# Substitutions in a minibinder against a MarR family regulator

The target was a MarR family winged helix-turn-helix transcriptional regulator from Gryllotalpicola, and the binder was a 63-residue miniprotein.

Target sequence: MSASIDFFNELVRAEILVYNGVDARMKAEHGVTVGTIEILSLIDSTEHARVDDIVRALDLRVGTASKIIDRYASAGWVERLPNPDDRRSSWIVLTDAGAKVLAEGRPAFEASVRDLVSGLSHSELRTLRTLLVKLAASIEAGQPS

Starting binder: MDAEELREILRLAVRLFFSSKGFDDDEIEELMEDVDIADFRSLGDRRAIVRARWLYDRDRRRR

In silico complex, binder last:
């Protein structure tokens, strides 16, 4: 009972602390959130990105994904372009400003993560990563089909 | 957990979700007027829900 529950609680706590710490540094130093970088990166890496690509990647409703895109368009980071293959949908592309945010945000995110986990040695981080991968694989292998 | 407690946790989860996408507090307050909590539960942003529950439980312990 207690060892497994202690593990579960510490896993949740560690994720929250790391995520919030990285996000706080990103906001303070770069004015952007981790989630913003995630979505801009998805748009950048998707040929002819559309709202449906955001919907699928993040498991969102279309209206929610559209509100996020509208927010980023209002910030000047993305724009909607006509889709010549389907006039009812738009392609979503990064603007020059959006590409700059992403280009600066990726290394800032990496540096922030590195700082947050610096209390662990490289060996400890490697071991932790290996164990997390093993755990995830074990859980996925046990999923009913 | 009672229905009021669940409702507060879900409201916080919606705020955390939109905050993580770069929305400021004023934008989130406007979105909260129009967001159906049932729609958000079906979206399944588990990371936001886990955070909301953790923060809600922490704040109760501090009272």
């Amino acid at each position: 009972m207690s060892a497994s529950i202690d593990f579960f609680n510490e896993l949740v706590r560690a994720e929250i602390l790391v995520y919030n710490g990285v996000d706080a540094r990103m906001k303070a130093e770069h004015g952007v959130t981790v989630g913003t970088i995630e979505i801009l990166s998805l748009i950048d890496s998707t040929e002819h990105a559309r709202v449906d690509d955001i919907v699928r990647a993040l498991d969102l409703r279309v209206g929610t994904a559209s509100k996020i895109i509208d927010r980023y368009a209002s910030a000047g980071w993305v724009e909607r372009l006509p889709n010549p293959d389907d006039r009812r949908s738009s392609w979503i592309v990064l603007t020059d400003a959006g590409a700059k945010v992403l280009a600066e945000g990726r290394p800032a995110f990496e540096a922030s993560v590195r700082d947050l986990v610096s209390g662990l040695s490289h060996s400890e981080l490697r071991t932790l990563r290996t164990l997390l991968v093993k755990l995830a694989a074990s859980i996925e292998a046990g999923q009913p089909s | 957990m009672d229905a009021e407690e669940l409702r507060e946790i879900l409201r916080l989860a919606v705020r955390l979700f939109f905050s993580s996408k770069g929305f400021d507090d004023d934008e989130i307050e406007e979105l909260m007027e129009d967001v159906d909590i049932a729609d958000f539960r079906s979206l399944g942003d588990r990371r936001a829900i886990v955070r909301a529950r953790w923060l809600y439980d922490r704040d109760r312990r501090r009272r």

The target site was mostly helical. One stretch offered nonpolar surface at Val12, Ile16 and Tyr19, beside the polar Glu15 and Asn20. Another ran from Thr33 to Ile39, and a third led from a loop around Leu60 into a helix bearing Thr64, Lys67, Ile68, Arg71 and Tyr72.

All structures and binding outcomes here were computed, not measured. Each mutant was built on and compared with the current lead, the best design up to that point.

## Mutant 1: W54Y

W54Y left predicted affinity essentially unchanged and was not kept. The starting binder could not be placed reliably on the target, so there were no earlier contacts to compare. In the mutant, Tyr54 on binder helix 4 rested against target Ile16.

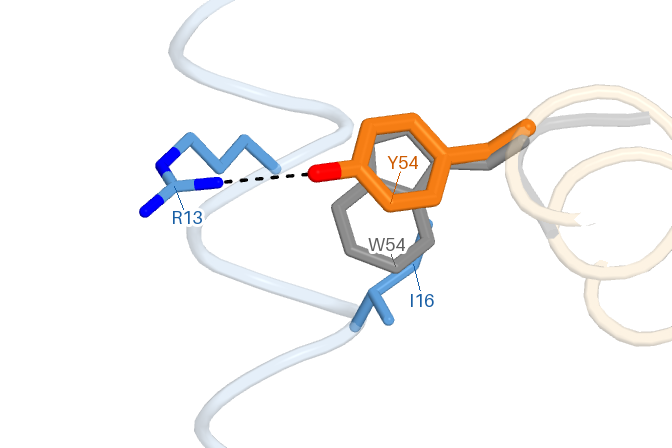
W54Y, with the old side chain in gray, the new one in orange, and target Arg13 and Ile16 in blue. Dashes in these pictures mark polar contacts in a single prediction; the discussion ignores those that don't recur across predictions.

## Mutant 2: G44V

G44V was predicted to stabilize the complex, and this mutant became the current lead. Val44, in a binder loop, made no persistent target contact, so contacts did not explain the gain. Valine is less flexible than glycine and may have steadied the loop.

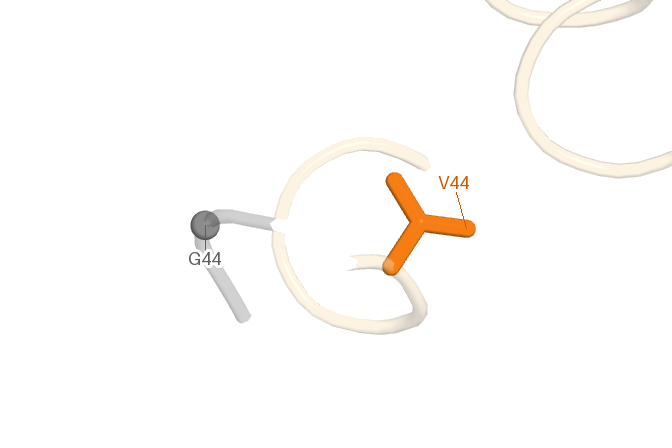
G44V, with the old binder overlaid on the new pose and no target residue near enough to draw.

## Mutant 3: F18L/R51H

Predicted affinity was far lower with F18L/R51H, which was discarded. In the lead, binder Phe18 lay against target Thr64, while binder Arg51 touched target Ile16 and Tyr19 and hydrogen-bonded to Asn20. With smaller side chains at both positions, no reliable binding mode emerged. Either substitution could have been responsible.

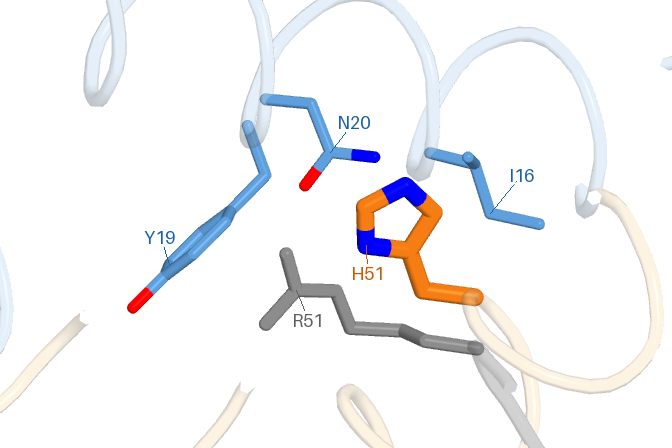
R51H with target Ile16, Tyr19 and Asn20.

## Mutant 4: S19H

S19H was predicted to destabilize the complex severely and was dropped. Ser19 on binder helix 1 had hydrogen-bonded to target Lys27, whereas the mutant had no dependable placement. A bulky ring may have fitted poorly where a small hydroxyl had been.

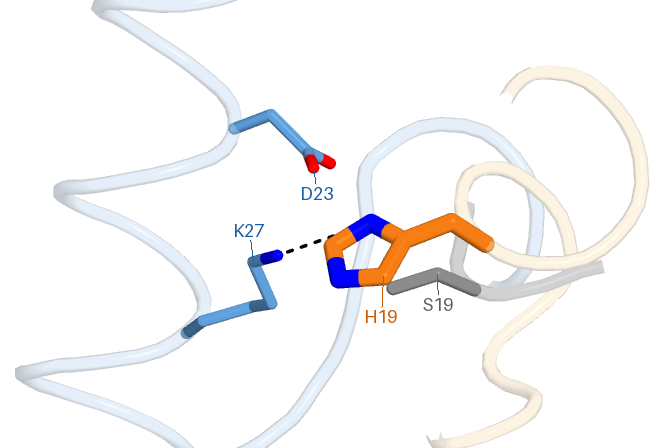
S19H beside target Asp23 and Lys27.

## Mutant 5: D45N/W54Y

With D45N/W54Y, predicted affinity was higher, and both substitutions were carried forward. Binder Asp45 had only grazed target Leu58 and Leu60. Its replacement hydrogen-bonded to the Leu58 backbone and nestled against target Asp59 and Leu60. A neutral amide can donate a hydrogen bond and plausibly suited that acidic neighbor better.

Binder Tyr54 kept tryptophan's contacts with target Arg13 and Ile16 and added Val12. Elsewhere, binder Arg51 gained a salt bridge to target Glu15, and binder Leu31 left target Lys67. W54Y had been neutral alone, which hinted at D45N, but that comparison used a different lead.

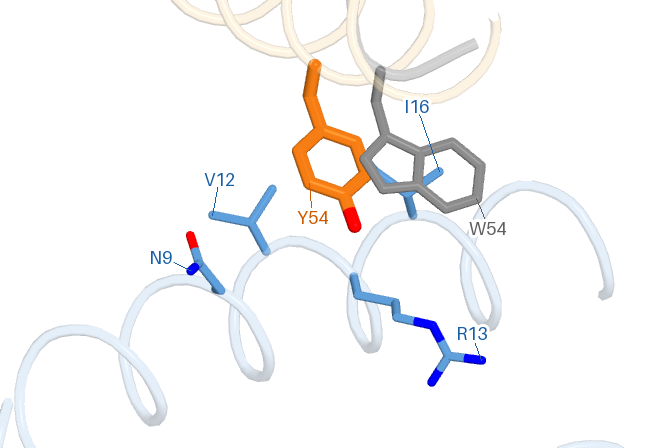
W54Y among target Asn9, Val12, Arg13 and Ile16.

## Mutant 6: R51K

R51K made little difference to predicted affinity, so arginine stayed. Binder Arg51 had paired with target Glu15 and leaned on Tyr19. Lysine instead touched target Ile16 and hydrogen-bonded to Asn20, suggesting that another long, positive side chain could find comparable partners.

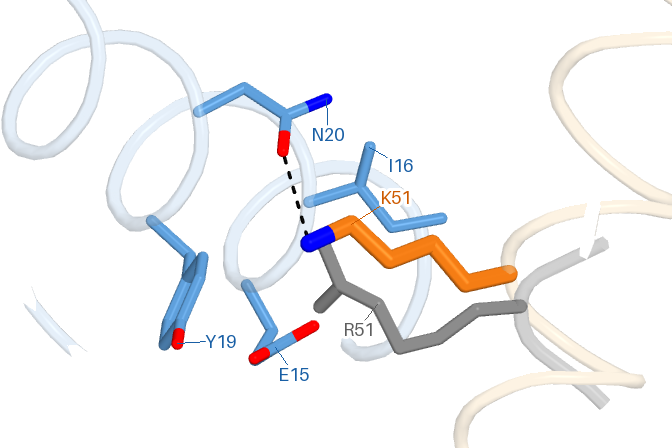
R51K with target Glu15, Ile16, Tyr19 and Asn20.

## Mutant 7: K21M

K21M gave higher predicted affinity and joined the current lead. Binder Lys21 had sat against target Gly35, Ile39 and Ile68, its backbone hydrogen-bonding to target Thr36 and Tyr72. Methionine retained only the Gly35, Ile68 and Tyr72 contacts. The benefit may have come from removing a charge from largely nonpolar surroundings, since stripping water from a charged group is costly.

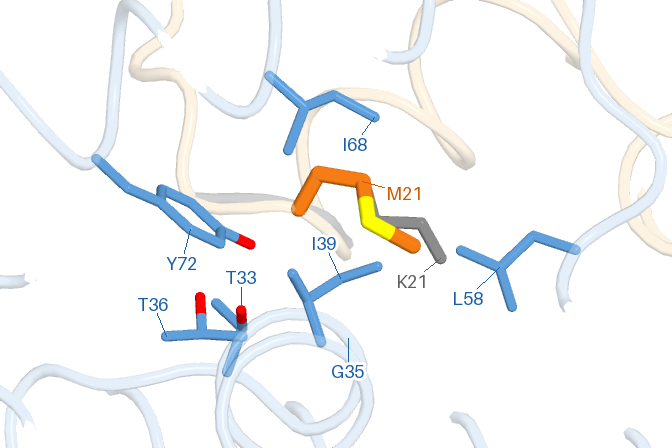
K21M amid target Gly35, Thr36, Ile39, Ile68 and Tyr72.

## Mutant 8: R51K/R58Q

Predicted affinity held about level with R51K/R58Q, and the lead stood. Binder Lys51 preserved the salt bridge to target Glu15 and the contact with Ile16, but not with Tyr19. Binder position 58 had no lasting target contact in either form. New contacts from binder Ser42 to target Thr64 and binder Tyr54 to target Val12 brought no net gain.

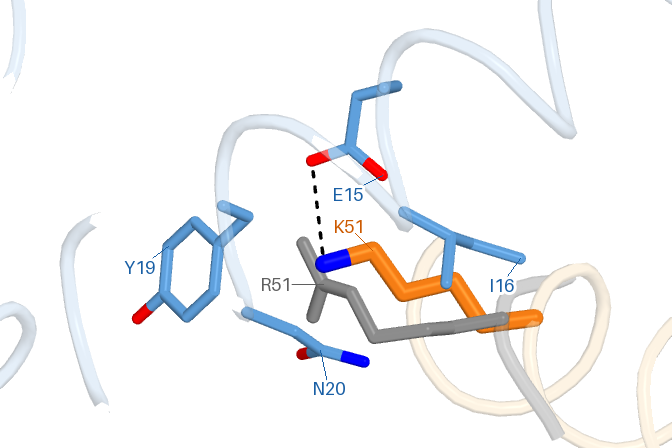
R51K near target Glu15, Ile16, Tyr19 and Asn20.

## Mutant 9: F23I/L31F

F23I/L31F was predicted to destabilize the complex greatly and was rejected. Binder Phe23 had covered target Ile68 and Arg71, but isoleucine reached only Arg71. Binder position 31 still touched target Lys67. Binder Gly22 and Glu27 lost contacts with target Arg71, and binder Ser19 lost its bond to target Lys27. The ring at position 23 may have organized this patch, although neither substitution was tested alone.

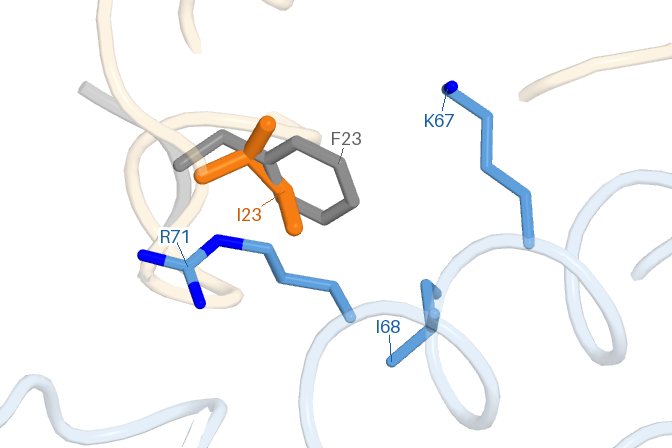
F23I with target Lys67, Ile68 and Arg71.

## Mutant 10: R51F

R51F sent predicted affinity far lower and was not retained. Binder Arg51 had combined a salt bridge to target Glu15 with packing against Ile16 and Tyr19. The mutant could not be positioned with confidence, perhaps because phenylalanine supplies nonpolar surface but neither charge nor side-chain hydrogen bonds.

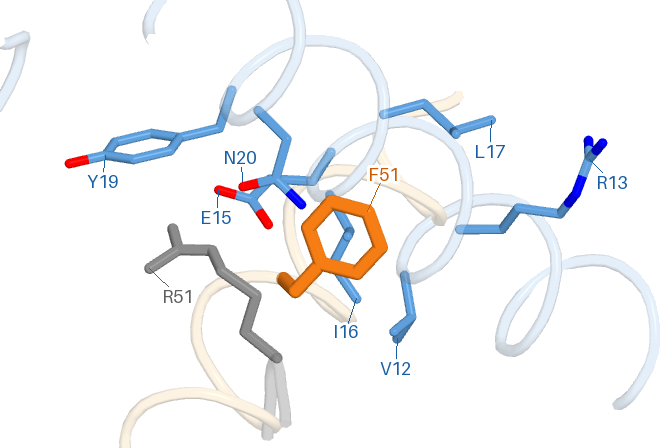
R51F overlaid on the earlier pose, near target Glu15, Ile16, Tyr19 and Asn20.

## Mutant 11: V44F/Y54K

V44F/Y54K had much lower predicted affinity and was set aside. Binder Val44 had brushed target Leu60, and binder Tyr54 had lain against target Arg13 and Ile16. Neither replacement held a steady contact, and lysine may have been repelled by target Arg13.

The interface also shifted: binder Asp39 and Phe40 engaged target Arg61 and Thr64, respectively, while binder Phe17, Phe18 and Ser19 lost contacts. The effects of the two substitutions could not be separated.

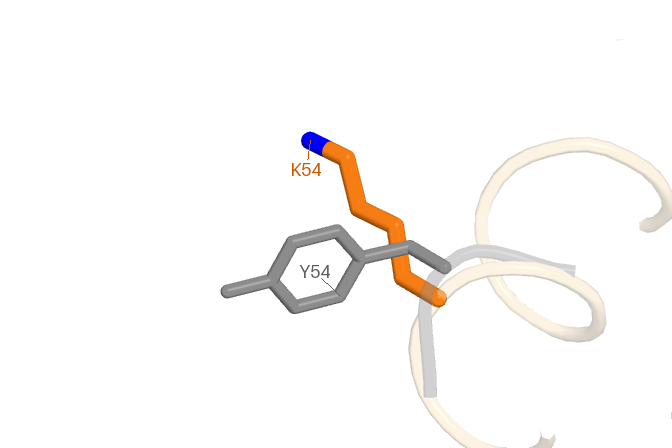
Y54K, with the old binder overlaid on the new pose and no target residue near enough to draw.

## Mutant 12: N45Y/R51L

N45Y/R51L was predicted to destabilize the complex strongly, leaving the lead in place. Binder Asn45 had engaged target Leu58 through Leu60, and binder Arg51 had paired with target Glu15. No trustworthy pose remained, possibly because two polar anchors were replaced at once.

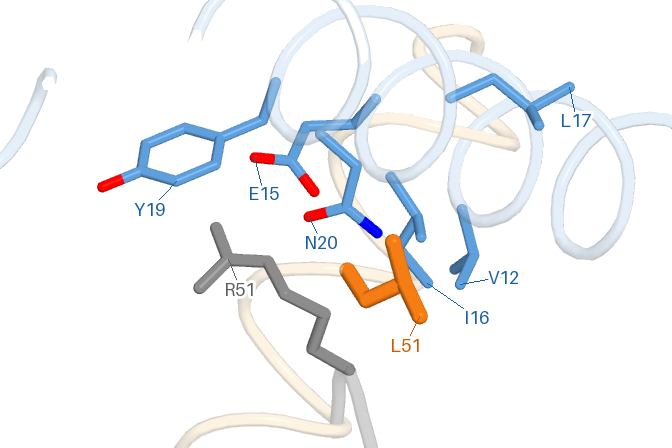
R51L overlaid on the earlier pose, near target Glu15, Ile16, Tyr19 and Asn20.

## Mutant 13: L16W/F40L

L16W/F40L was predicted to stabilize the complex, and this mutant became the current lead. Binder Leu16 had made no consistent contact, but the larger tryptophan reached target Tyr19. Binder position 40 had no steady partner before or after.

Binder Ser20, Met21 and Ser42 gained contacts with target Tyr19, Ile39 and Thr64, respectively, while binder Phe17 left target Thr64 and binder Ser19 lost its bond to target Lys27. Aromatic packing was a plausible contributor, though neither substitution was isolated.

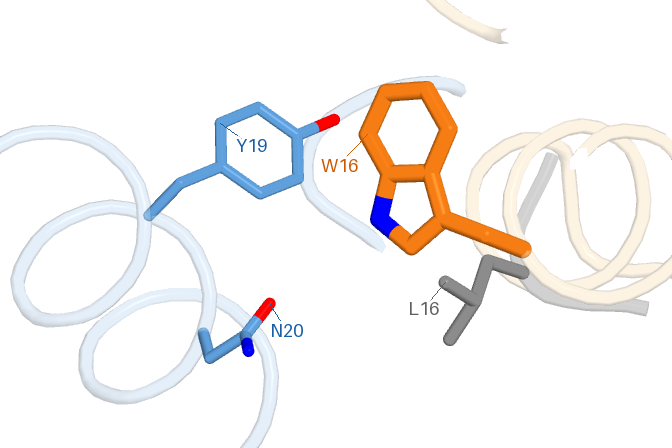
L16W beside target Tyr19 and Asn20.

## Mutant 14: R51F

On this lead, R51F gave lower predicted affinity, less drastically than before, and was not kept. Binder Arg51 had touched target Ile16 and hydrogen-bonded to Asn20. Phenylalanine met target Ile16 and Glu15, probably a poor exchange because it could not pair with the acid. Binder Trp16 and Ser19 gained hydrogen bonds, while binder Met21 lost contact with target Ile39.

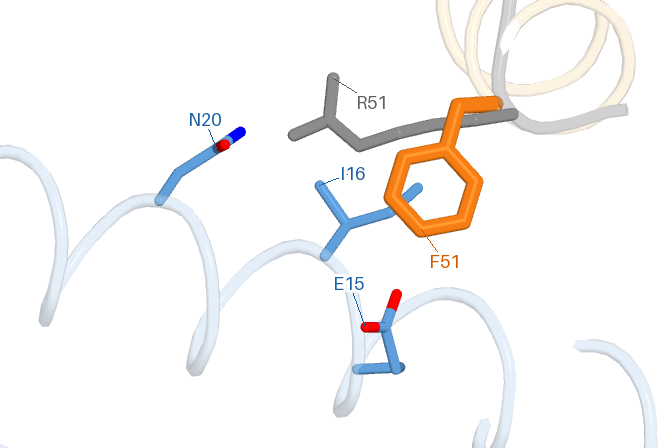
R51F with target Glu15, Ile16 and Asn20.

## Mutant 15: D36S/R51F

Predicted affinity was far lower for D36S/R51F, which was discarded. The binder no longer adopted a reliable pose. The loss exceeded that from R51F alone, suggesting an added cost from D36S. Contacts did not explain this, since binder Asp36 had no regular target partner.

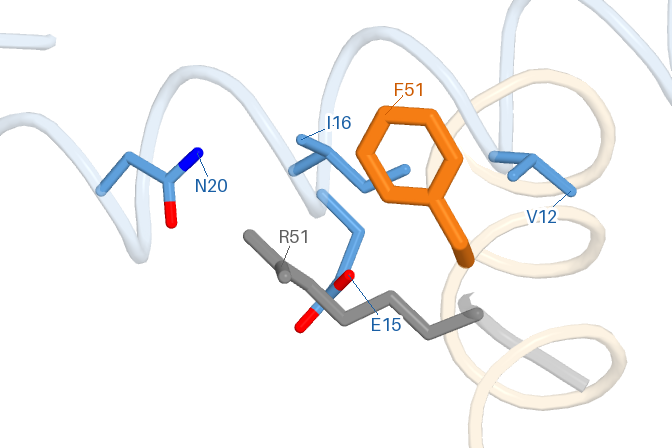
R51F overlaid on the earlier pose, with target Val12, Glu15, Ile16 and Asn20.

## Mutant 16: S19I/S42Q

S19I/S42Q was predicted to destabilize the complex and was not adopted. Binder position 19 only skimmed target Lys27 and Thr33 in both designs. Binder Gln42 kept the backbone hydrogen bond to target Thr64 and added contact with Arg61, so the contacts left the decline unexplained.

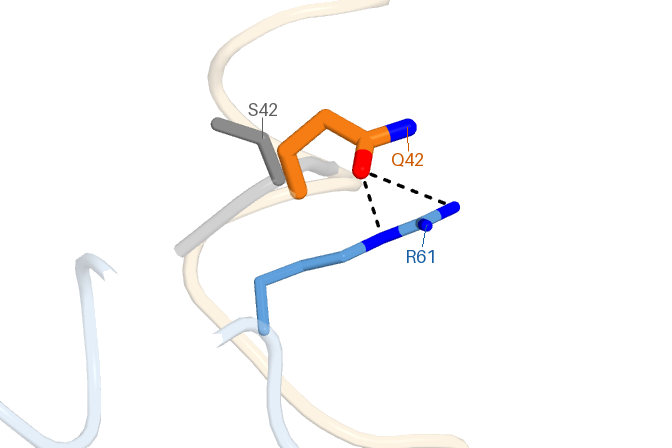
S42Q beside target Arg61.

## The final design: L16W/K21M/F40L/G44V/D45N/W54Y

Mutant 13 was the best design overall, with far higher predicted affinity than the starting binder and a confidently modelled interface.

Final binder: MDAEELREILRLAVRWFFSSMGFDDDEIEELMEDVDIADLRSLVNRRAIVRARYLYDRDRRRR

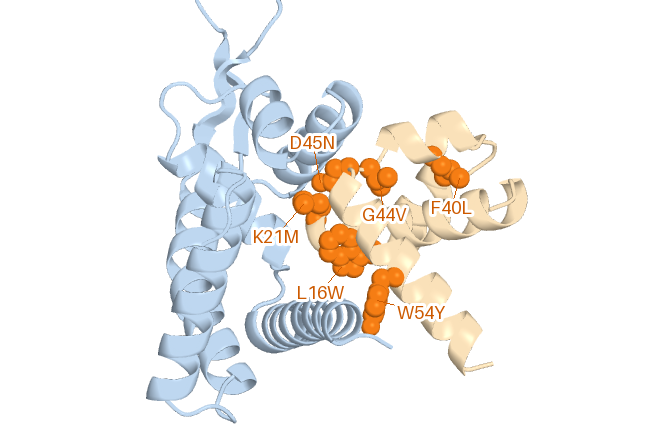
The final complex, with the target pale blue, the binder pale orange, and side chains that differ from the start as orange spheres.

## What this target wants from a binder

The predictions favored nonpolar packing bordered by polar contacts. Binder Phe17, Met21 and Phe23 gathered around target Ile68, with methionine preferred over lysine at position 21, and binder Glu27 paired with target Arg71. Aromatic binder residues Trp16 and Tyr54 covered target Tyr19 and the Val12 and Ile16 patch, while the amide of binder Asn45 bonded to the target's Leu58 backbone. Each of those three arrived alongside another substitution, so their individual worth remained uncertain.

Near target Glu15 and Asn20, the models favored arginine or lysine at binder position 51, with binder Arg47 supplying the final salt bridge to Glu15. They also preferred valine to glycine at binder position 44, despite little direct contact.

The predictions argued most directly against phenylalanine at binder position 51 and histidine at 19. Paired substitutions also suggested caution about shrinking binder Phe18 or Phe23, replacing Asp36 or Asn45, or putting lysine at position 54.